An arginine on one of the target's helices sits among the aromatic and polar side chains of a nanobody. The target is a DUF1801 domain-containing protein from Caulobacter. All structures here are computed, and binding outcomes come from scoring their interfaces, not from measurement.

Target sequence: MVQSRAANVDDFMQEVAPERRPALDQLRTLCLRAFGPESECMAFGMPAYGPPKLPWIAFNSQKQHIAFYVGQTAMEAFSARLADIDHGKGCVRWRRPDKMDFDLIADMLEHVRLRTKQDPA

Starting nanobody: QVQLVESGGGLVQSGDSLRLSCTASGRLSNLAYIGWYRQAPGKRRELVADISRYGNPMYADSVKGRFTISRDNTKDTVYLQMNSLKPEDTAVYYCNAVLIHRPGFYWGKGTQVTVSS

A model of the two together, with the target as the first chain:
């Protein structure tokens, strides 16, 4: 896992390679809209959303791929749609930015958003 | 990119209803979220209500039970039905959208809602 020393996500985005930046800008836009700007932080050397010690969402630009971290609960809920996509226990990976499935990403983010809104109740 | 056009604002009395409309220049299915923010003088712009592309609405606590957001995909239009309006609801209401496939926050020009006692 590549960790950035950037102090905020704006600075992190300037470190991203130009060919990946539009895709990461889109990830960031979706995350900001889903969780609000006050949820955005740098955690574990990457952009993250939620409590800094246990974020709900994170993403990074790694040497071989873009990684999107959503946690095991969301990964299990979307297992059928993830069957043909490179993924781990809590993350989804794309080597090529143009292959990123933003329909899936949006649906996973909404799933997490609905659960985070219910927890305070 | 998407253009958003609001309508339906105006001056009403406390307890009245208004319905705001926001029409998108493209298909609503291309939007991850579309909804309404509002900004009263001297206050920050705040989320009022939104609706996901699958029709899941969410509301600010201050408007729950009084406001209803809905969408008509055939007209690419989102509606905000505002019932039991209070003077505290006075604000410029902005339509906001986020695309699934392109970065950026897209805003309408806003429509004034003024609620008098």
């Amino acid at each position: 896992m590549v960790q950035s020393r950037a102090a905020n996500v704006d600075d992190f985005m300037q470190e991203v390679a130009p060919e990946r930046r539009p895709a990461l800008d889109q990830l960031r836009t979706l995350c900001l809209r889903a969780f609000g700007p006050e949820s955005e932080c740098m955690a574990f050397g990457m952009p993250a959303y939620g409590p800094p010690k246990l974020p709900w969402i994170a993403f990074n630009s790694q040497k071989q791929h873009i990684a999107f971290y959503v946690g095991q609960t969301a990964m299990e809920a979307f297992s059928a749609r993830l069957a043909d996509i490179d993924h781990g226990k809590g993350c989804v990976r794309w080597r090529r930015p143009d292959k990123m499935d933003f329909d899936l990403i949006a649906d996973m983010l909404e799933h997490v958003r609905l659960r985070t809104k219910q927890d305070p109740a | 990119q998407v253009q958003l056009v609001e309508s339906g604002g105006g001056l009403v009395q406390s307890g009245d209803s208004l319905r705001l409309s926001c029409t998108a220049s493209g298909r609503l299915s291309n939007l991850a979220y579309i909804g309404w923010y509002r900004q009263a003088p001297g206050k920050r712009r705040e989320l009022v209500a939104d609706i996901s592309r699958y029709g899941n609405p969410m509301y600010a606590d201050s408007v729950k039970g009084r406001f209803t957001i809905s969408r008509d995909n055939t007209k690419d239009t989102v509606y905000l039905q505002m019932n039991s309006l209070k003077p505290e609801d006075t604000a410029v209401y902005y339509c906001n959208a986020v695309l699934i496939h392109r970065p950026g926050f897209y805003w309408g020009k806003g429509t004034q809602v003024t609620v008098s006692s």

Numbering runs sequentially along each chain, without an antibody scheme. That arginine is target Arg33, which meets binder Tyr33, Asp50, Asn96, Val98 and Phe105. Of the binder's loops, CDR2 faces the helix bearing target Asp103, Asp107, Glu110 and Arg113, while CDR3 lies along target Asp25 to Arg33. Every mutation is in the binder, and each mutant is made from and compared with the reference, the best design so far.

What happens with Asp50 to Thr in CDR2 and Phe105 to Ile in CDR3?

Prediction: The effect is strongly negative, and the binder cannot be placed reliably. Asp50 forms salt bridges with target Arg33 and Arg113, which neutral threonine cannot do. Phe105 covers target Thr29, Leu32 and Arg33 with a ring that isoleucine lacks. Either loss could be responsible.

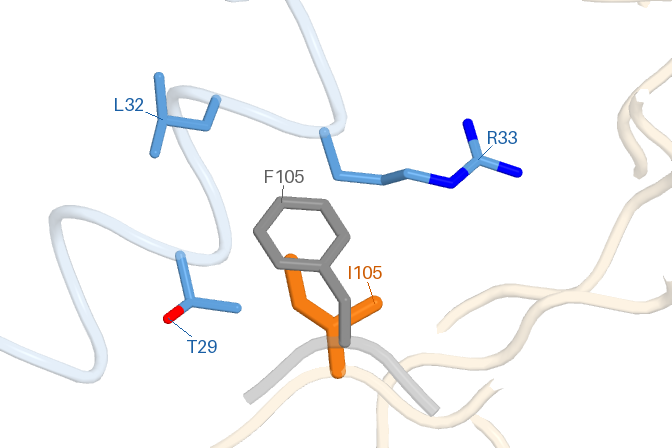
Phe105 to Ile on the reference pose, with the old side chain gray, the new one orange, and target Thr29, Leu32 and Arg33 blue. Each close-up shows one of several predicted models, with close polar atoms joined by dashes; the text follows the consensus of the predictions, so the two can differ.

What about Leu99 to Arg and Arg102 to Ser, both in CDR3?

Prediction: The modelled interface improves, and this mutant becomes the reference. Both positions hydrogen-bond to target Gln26 through their backbones, before and after, so these contacts do not explain the gain. Elsewhere, binder Tyr33 adds a hydrogen bond to target Arg113, which may contribute.

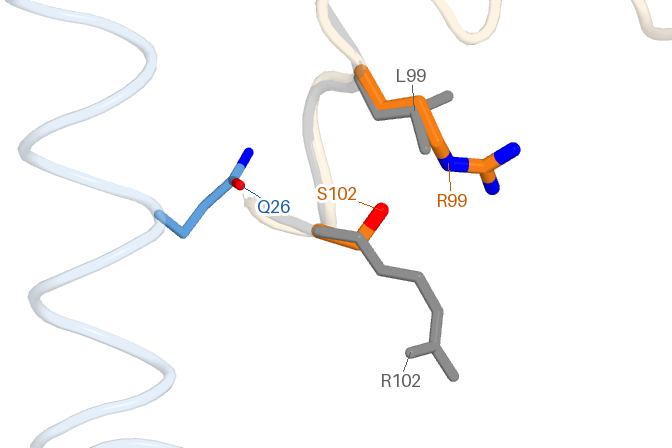
Leu99 to Arg and Arg102 to Ser, with target Gln26.

How do Arg53 to Trp in CDR2 and Ser102 to Glu in CDR3 fare?

Prediction: Expected affinity is much lower, with no dependable binding arrangement. Tryptophan cannot reproduce the salt bridges from Arg53 to target Asp103 and Asp107. Glutamate, replacing a serine that bonds to target Gln26 by its backbone, may also add unwelcome charge near an acidic surface.

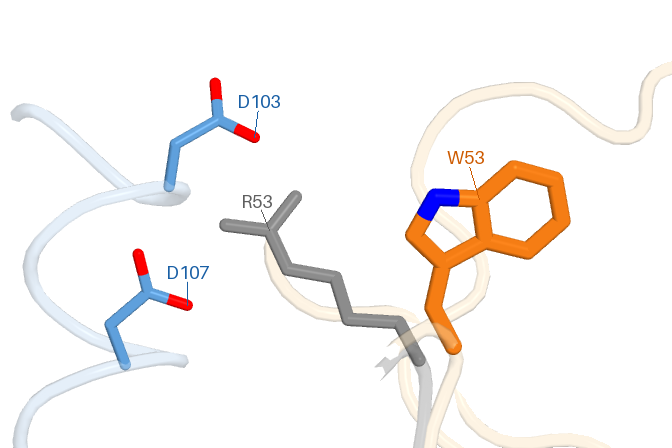
Arg53 to Trp on the reference pose, with target Asp103 and Asp107.

What follows from Ser52 to Gly in CDR2 and Arg99 to Asn in CDR3?

Prediction: The mutant is inferior by the score. Ser52 hydrogen-bonds to target Glu110, whereas glycine makes no lasting contact, and binder Tyr33 loses its bond to target Arg113. Asn99 keeps the backbone bond to target Gln26, so the missing serine hydroxyl is the likelier cause.

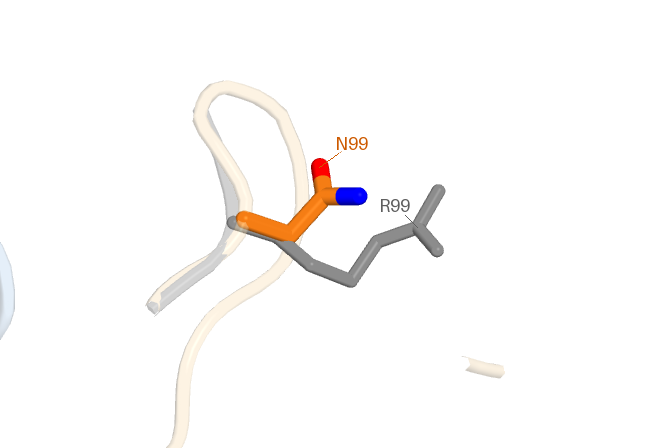
Arg99 to Asn, with no target residue near enough to draw.

What do Ile100 to Arg and Phe105 to Glu do in CDR3?

Prediction: The modelled interface deteriorates sharply, leaving the binder's position uncertain. Ile100 rests against target Phe102 and Asp103, and binder Phe105 against target Thr29, Leu32 and Arg33. Charged groups probably suit these partly nonpolar surfaces poorly, though the two effects cannot be separated.

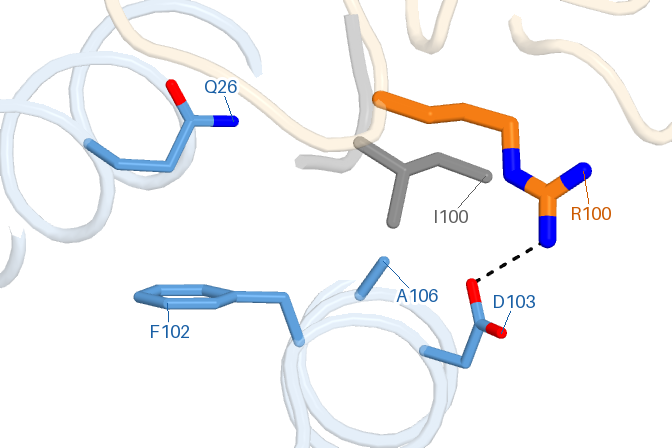
Ile100 to Arg, with target Gln26, Phe102, Asp103 and Ala106.

How does Tyr33 to Arg in CDR1 combine with Arg53 to Lys in CDR2?

Prediction: The pair is expected to be highly deleterious, and no trustworthy complex emerges. Tyr33 lies against target Arg33, Ala34 and Arg113 and hydrogen-bonds to Glu110 and Arg113. Arginine here would bring its charge beside two target arginines, plausibly a greater disturbance than lysine, which keeps the charge at binder position 53.

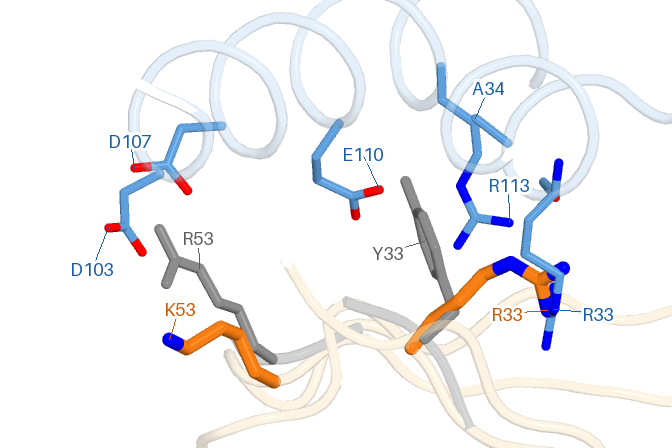
Tyr33 to Arg and Arg53 to Lys on the reference pose, with target Arg33, Ala34, Asp103, Asp107, Glu110 and Arg113.

And Arg53 to Lys with Tyr54 to Phe, both in CDR2?

Prediction: The effect is positive, and both mutations are carried forward. Lys53 keeps the salt bridge to target Asp107, gives up the bonds to Asp103, and no longer crowds the like charge of target Arg81. Phe54 loses tyrosine's hydrogen bond to Asp107 but lies against both Asp107 and Glu110. Neither earns sole credit, but lysine's acceptance points to Tyr33 to Arg as the previous mutant's problem.

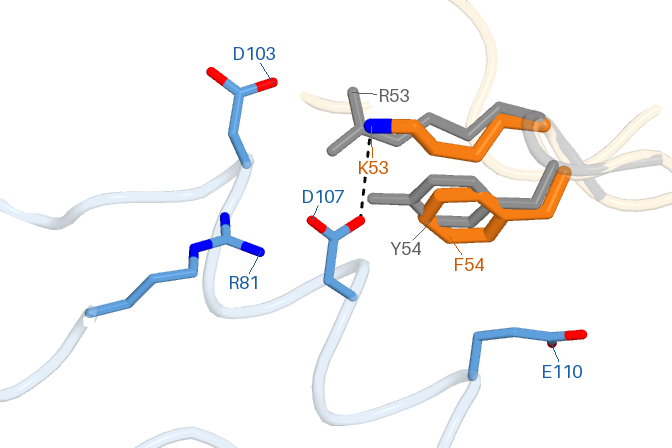
Arg53 to Lys and Tyr54 to Phe, with target Arg81, Asp103, Asp107 and Glu110.

What does Phe54 to Arg do alone in CDR2?

Prediction: Computed affinity is higher, making this the reference. Arg54 keeps the contact with target Glu110 and adds a salt bridge to Asp107, which apparently outweighs its closeness to target Arg81. Binder Asn56 shifts from target Leu114 to Glu110, binder Met58 reaches Leu114, and binder Tyr33 loses its hydrogen bond to Glu110.

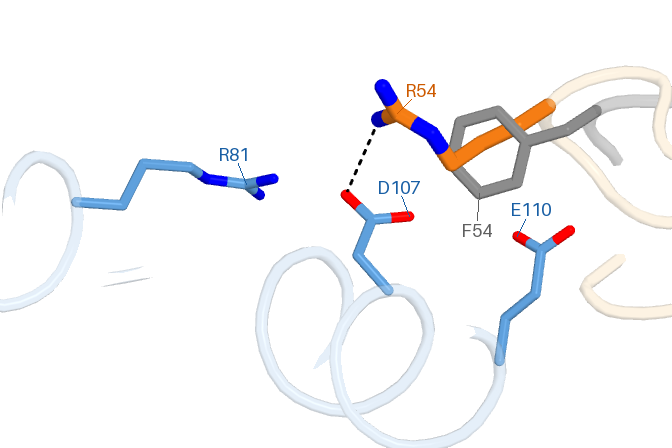
Phe54 to Arg, with target Arg81, Asp107 and Glu110.

What comes of Met58 to Leu in CDR2 and Phe105 to Trp in CDR3?

Prediction: By the score, this mutant is far inferior. Met58 spans target Arg113, Leu114 and Lys117, but leucine only grazes target Gln118. Trp105 finds no consistent partner, and binder Tyr37 in the framework leaves target Arg33. Such scattered losses suggest that the whole binder shifts.

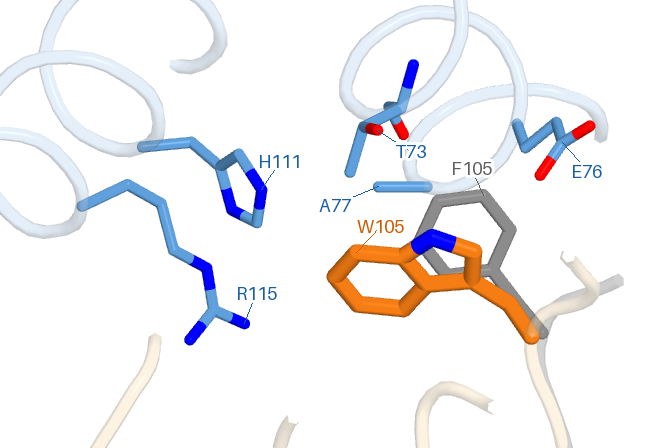
Phe105 to Trp, with the reference binder laid onto the mutant's pose near target Thr73, Glu76, Ala77, His111 and Arg115.

How about Asn56 to Trp in CDR2 and Pro103 to Leu in CDR3?

Prediction: The effect is markedly negative, and the docking becomes uncertain. Asn56 hydrogen-bonds to target Glu110, where a bulky indole may not fit. Pro103 sits against target Asp25 and Gln26, and leucine would remove its constraint on the loop.

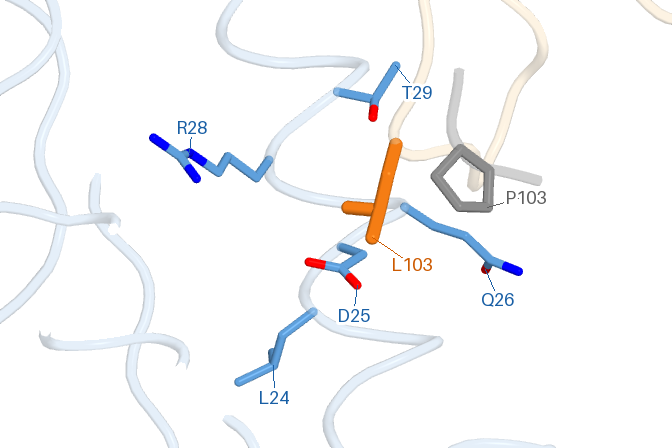
Pro103 to Leu on the reference pose, with target Leu24, Asp25, Gln26, Arg28 and Thr29.

What results from Gly35 to Trp in CDR1 and Phe105 to His in CDR3?

Prediction: Modelled affinity is far lower, with no settled placement. Gly35 just brushes target Arg33, and tryptophan may overfill that space. Histidine also offers target Thr29, Leu32 and Arg33 a smaller, more polar ring than phenylalanine does.

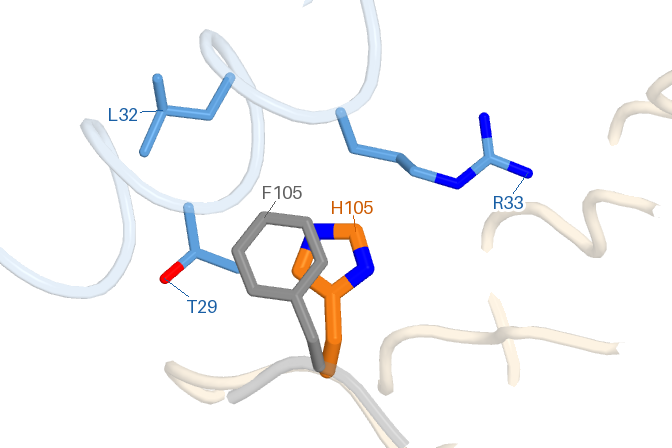
Phe105 to His on the reference pose, with target Thr29, Leu32 and Arg33.

What is the effect of Gly104 to Gln in CDR3?

Prediction: This single mutation is computed to be severely deleterious, and the complex is no longer well defined. Gly104 makes only glancing contact with target Thr29, too little to explain the result. The loop may need glycine's backbone freedom, or lack room for a side chain.

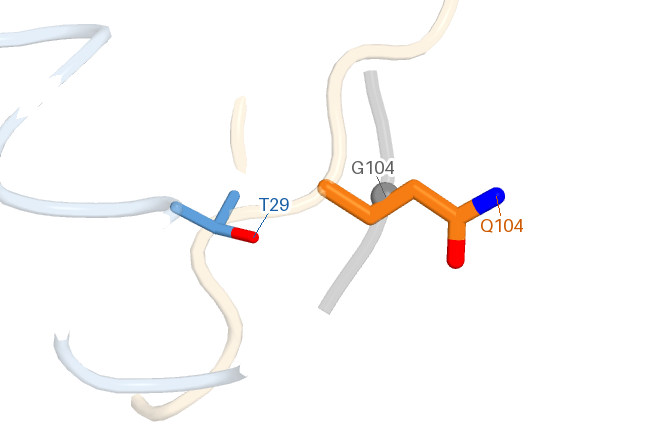
Gly104 to Gln on the reference pose, with target Thr29.

And Ser52 to Asp in CDR2?

Prediction: The modelled interface deteriorates greatly, and no reliable arrangement remains. Serine can donate a hydrogen bond to target Glu110, whereas aspartate would probably repel it. Together with the earlier glycine mutant, this suggests that a small donor suits the position.

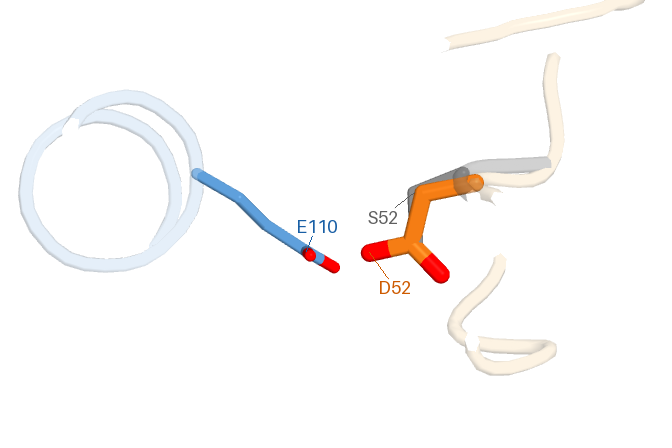
Ser52 to Asp on the reference pose, with target Glu110.

How do Lys53 to His and Met58 to Leu fare in CDR2?

Prediction: The pair is expected to be neutral, and the reference stays. His53 trades the salt bridge to target Asp107 for a hydrogen bond and touches target Ala106. Leu58 keeps target Arg113 and Lys117, while binder Asn56 takes over Leu114. Binder Ile100 loses target Asp103. A full positive charge at position 53 thus seems dispensable here.

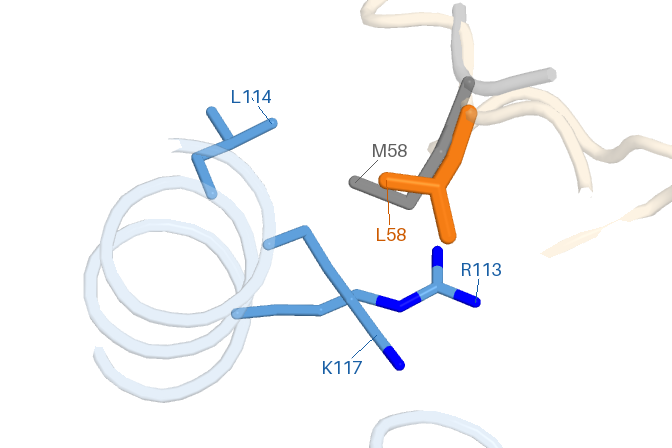
Met58 to Leu, with target Arg113, Leu114 and Lys117.

What about Pro57 to Thr in CDR2 with Phe105 to Trp in CDR3?

Prediction: The score is essentially unchanged, so neither is kept. Neither proline nor threonine engages the target consistently. Trp105 retains target Leu32 and Arg33 but loses Thr29, and target Leu114 passes from binder Met58 to Asn56. Trp105 and Leu58 each appear tolerable in separate mutants, so their poor joint result remains unexplained.

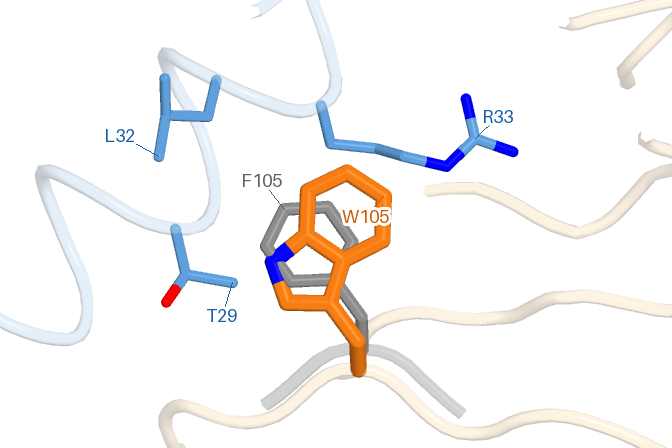
Phe105 to Trp, with target Thr29, Leu32 and Arg33.

What happens with Arg54 to Lys in CDR2 and Pro103 to Leu in CDR3?

Prediction: Expected affinity is much lower, and the binder's placement is doubtful. Lysine keeps the charge facing target Asp107, while leucine again replaces the proline against target Asp25 and Gln26. Both Leu103 mutants fare badly, which casts suspicion on that mutation without isolating it.

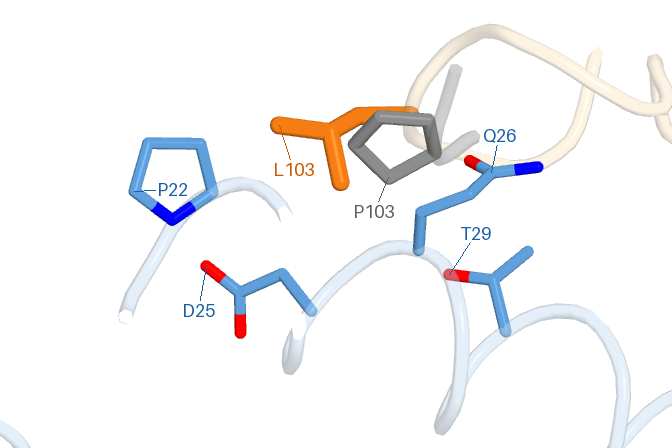
Pro103 to Leu, with target Pro22, Asp25, Gln26 and Thr29.

How do Lys53 to Trp in CDR2 and Ser102 to Glu in CDR3 compare with the reference?

Prediction: The effect is strongly negative. Trp53 lies against target Asp103, Ala106 and Asp107, with a hydrogen bond to Asp107 replacing the salt bridge. Glu102 bonds through its backbone to target Gln26, which serine only skims. Binder Asn56 loses packing against target Glu110, as does binder Ile100 against target Asp103. Since histidine is tolerated at 53, tryptophan's bulk or glutamate's charge seems a likelier cause than the lost salt bridge.

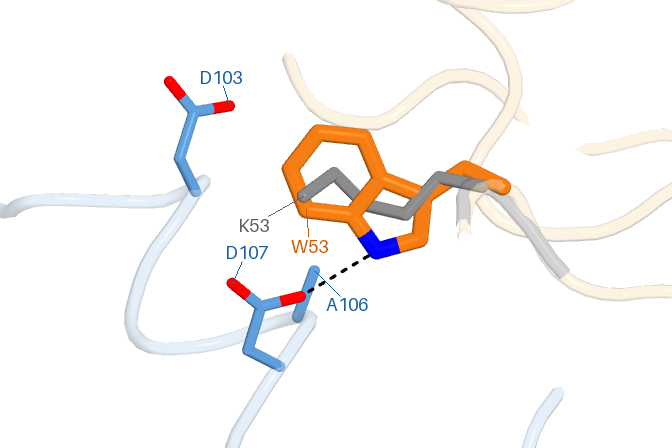
Lys53 to Trp, with target Asp103, Ala106 and Asp107.

The best design overall carries Arg53 to Lys, Tyr54 to Arg, Leu99 to Arg and Arg102 to Ser. It is far superior to the start by the score, and its interface is predicted with confidence.

Final nanobody: QVQLVESGGGLVQSGDSLRLSCTASGRLSNLAYIGWYRQAPGKRRELVADISKRGNPMYADSVKGRFTISRDNTKDTVYLQMNSLKPEDTAVYYCNAVRIHSPGFYWGKGTQVTVSS

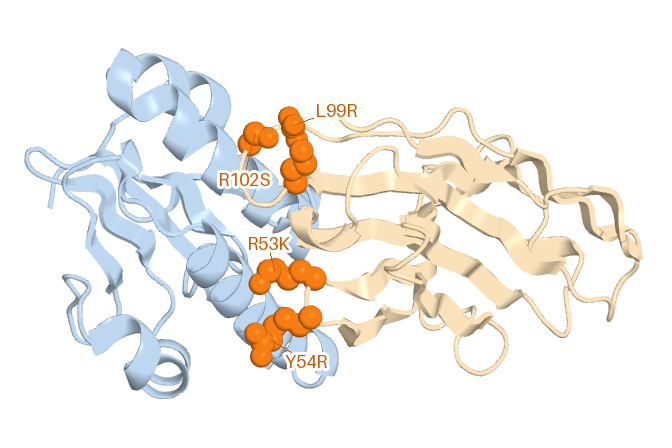
The final complex, with the target pale blue, the binder pale orange, and side chains that differ from the start as orange spheres.

The predictions favor a binder that surrounds target Arg33, with an acid at binder position 50 that also reaches target Arg113, a hydrogen-bonding Asn96, and packing from Tyr33, Tyr37, Val98 and a large aromatic at 105. For target Asp107, they favor arginine at binder position 54 beside lysine or histidine at 53. For target Glu110, they favor small neutral donors such as binder Ser52 and Asn56. Nonpolar side chains suit binder position 58, against target Arg113 and Lys117, and position 100, against target Phe102.

The predictions most clearly disfavor aspartate at binder position 52 and glutamine in place of Gly104. Paired mutations give weaker grounds for avoiding positive charge at binder position 33, tryptophan at 35, 53 or 56, glutamate at 102, and the loss of Pro103.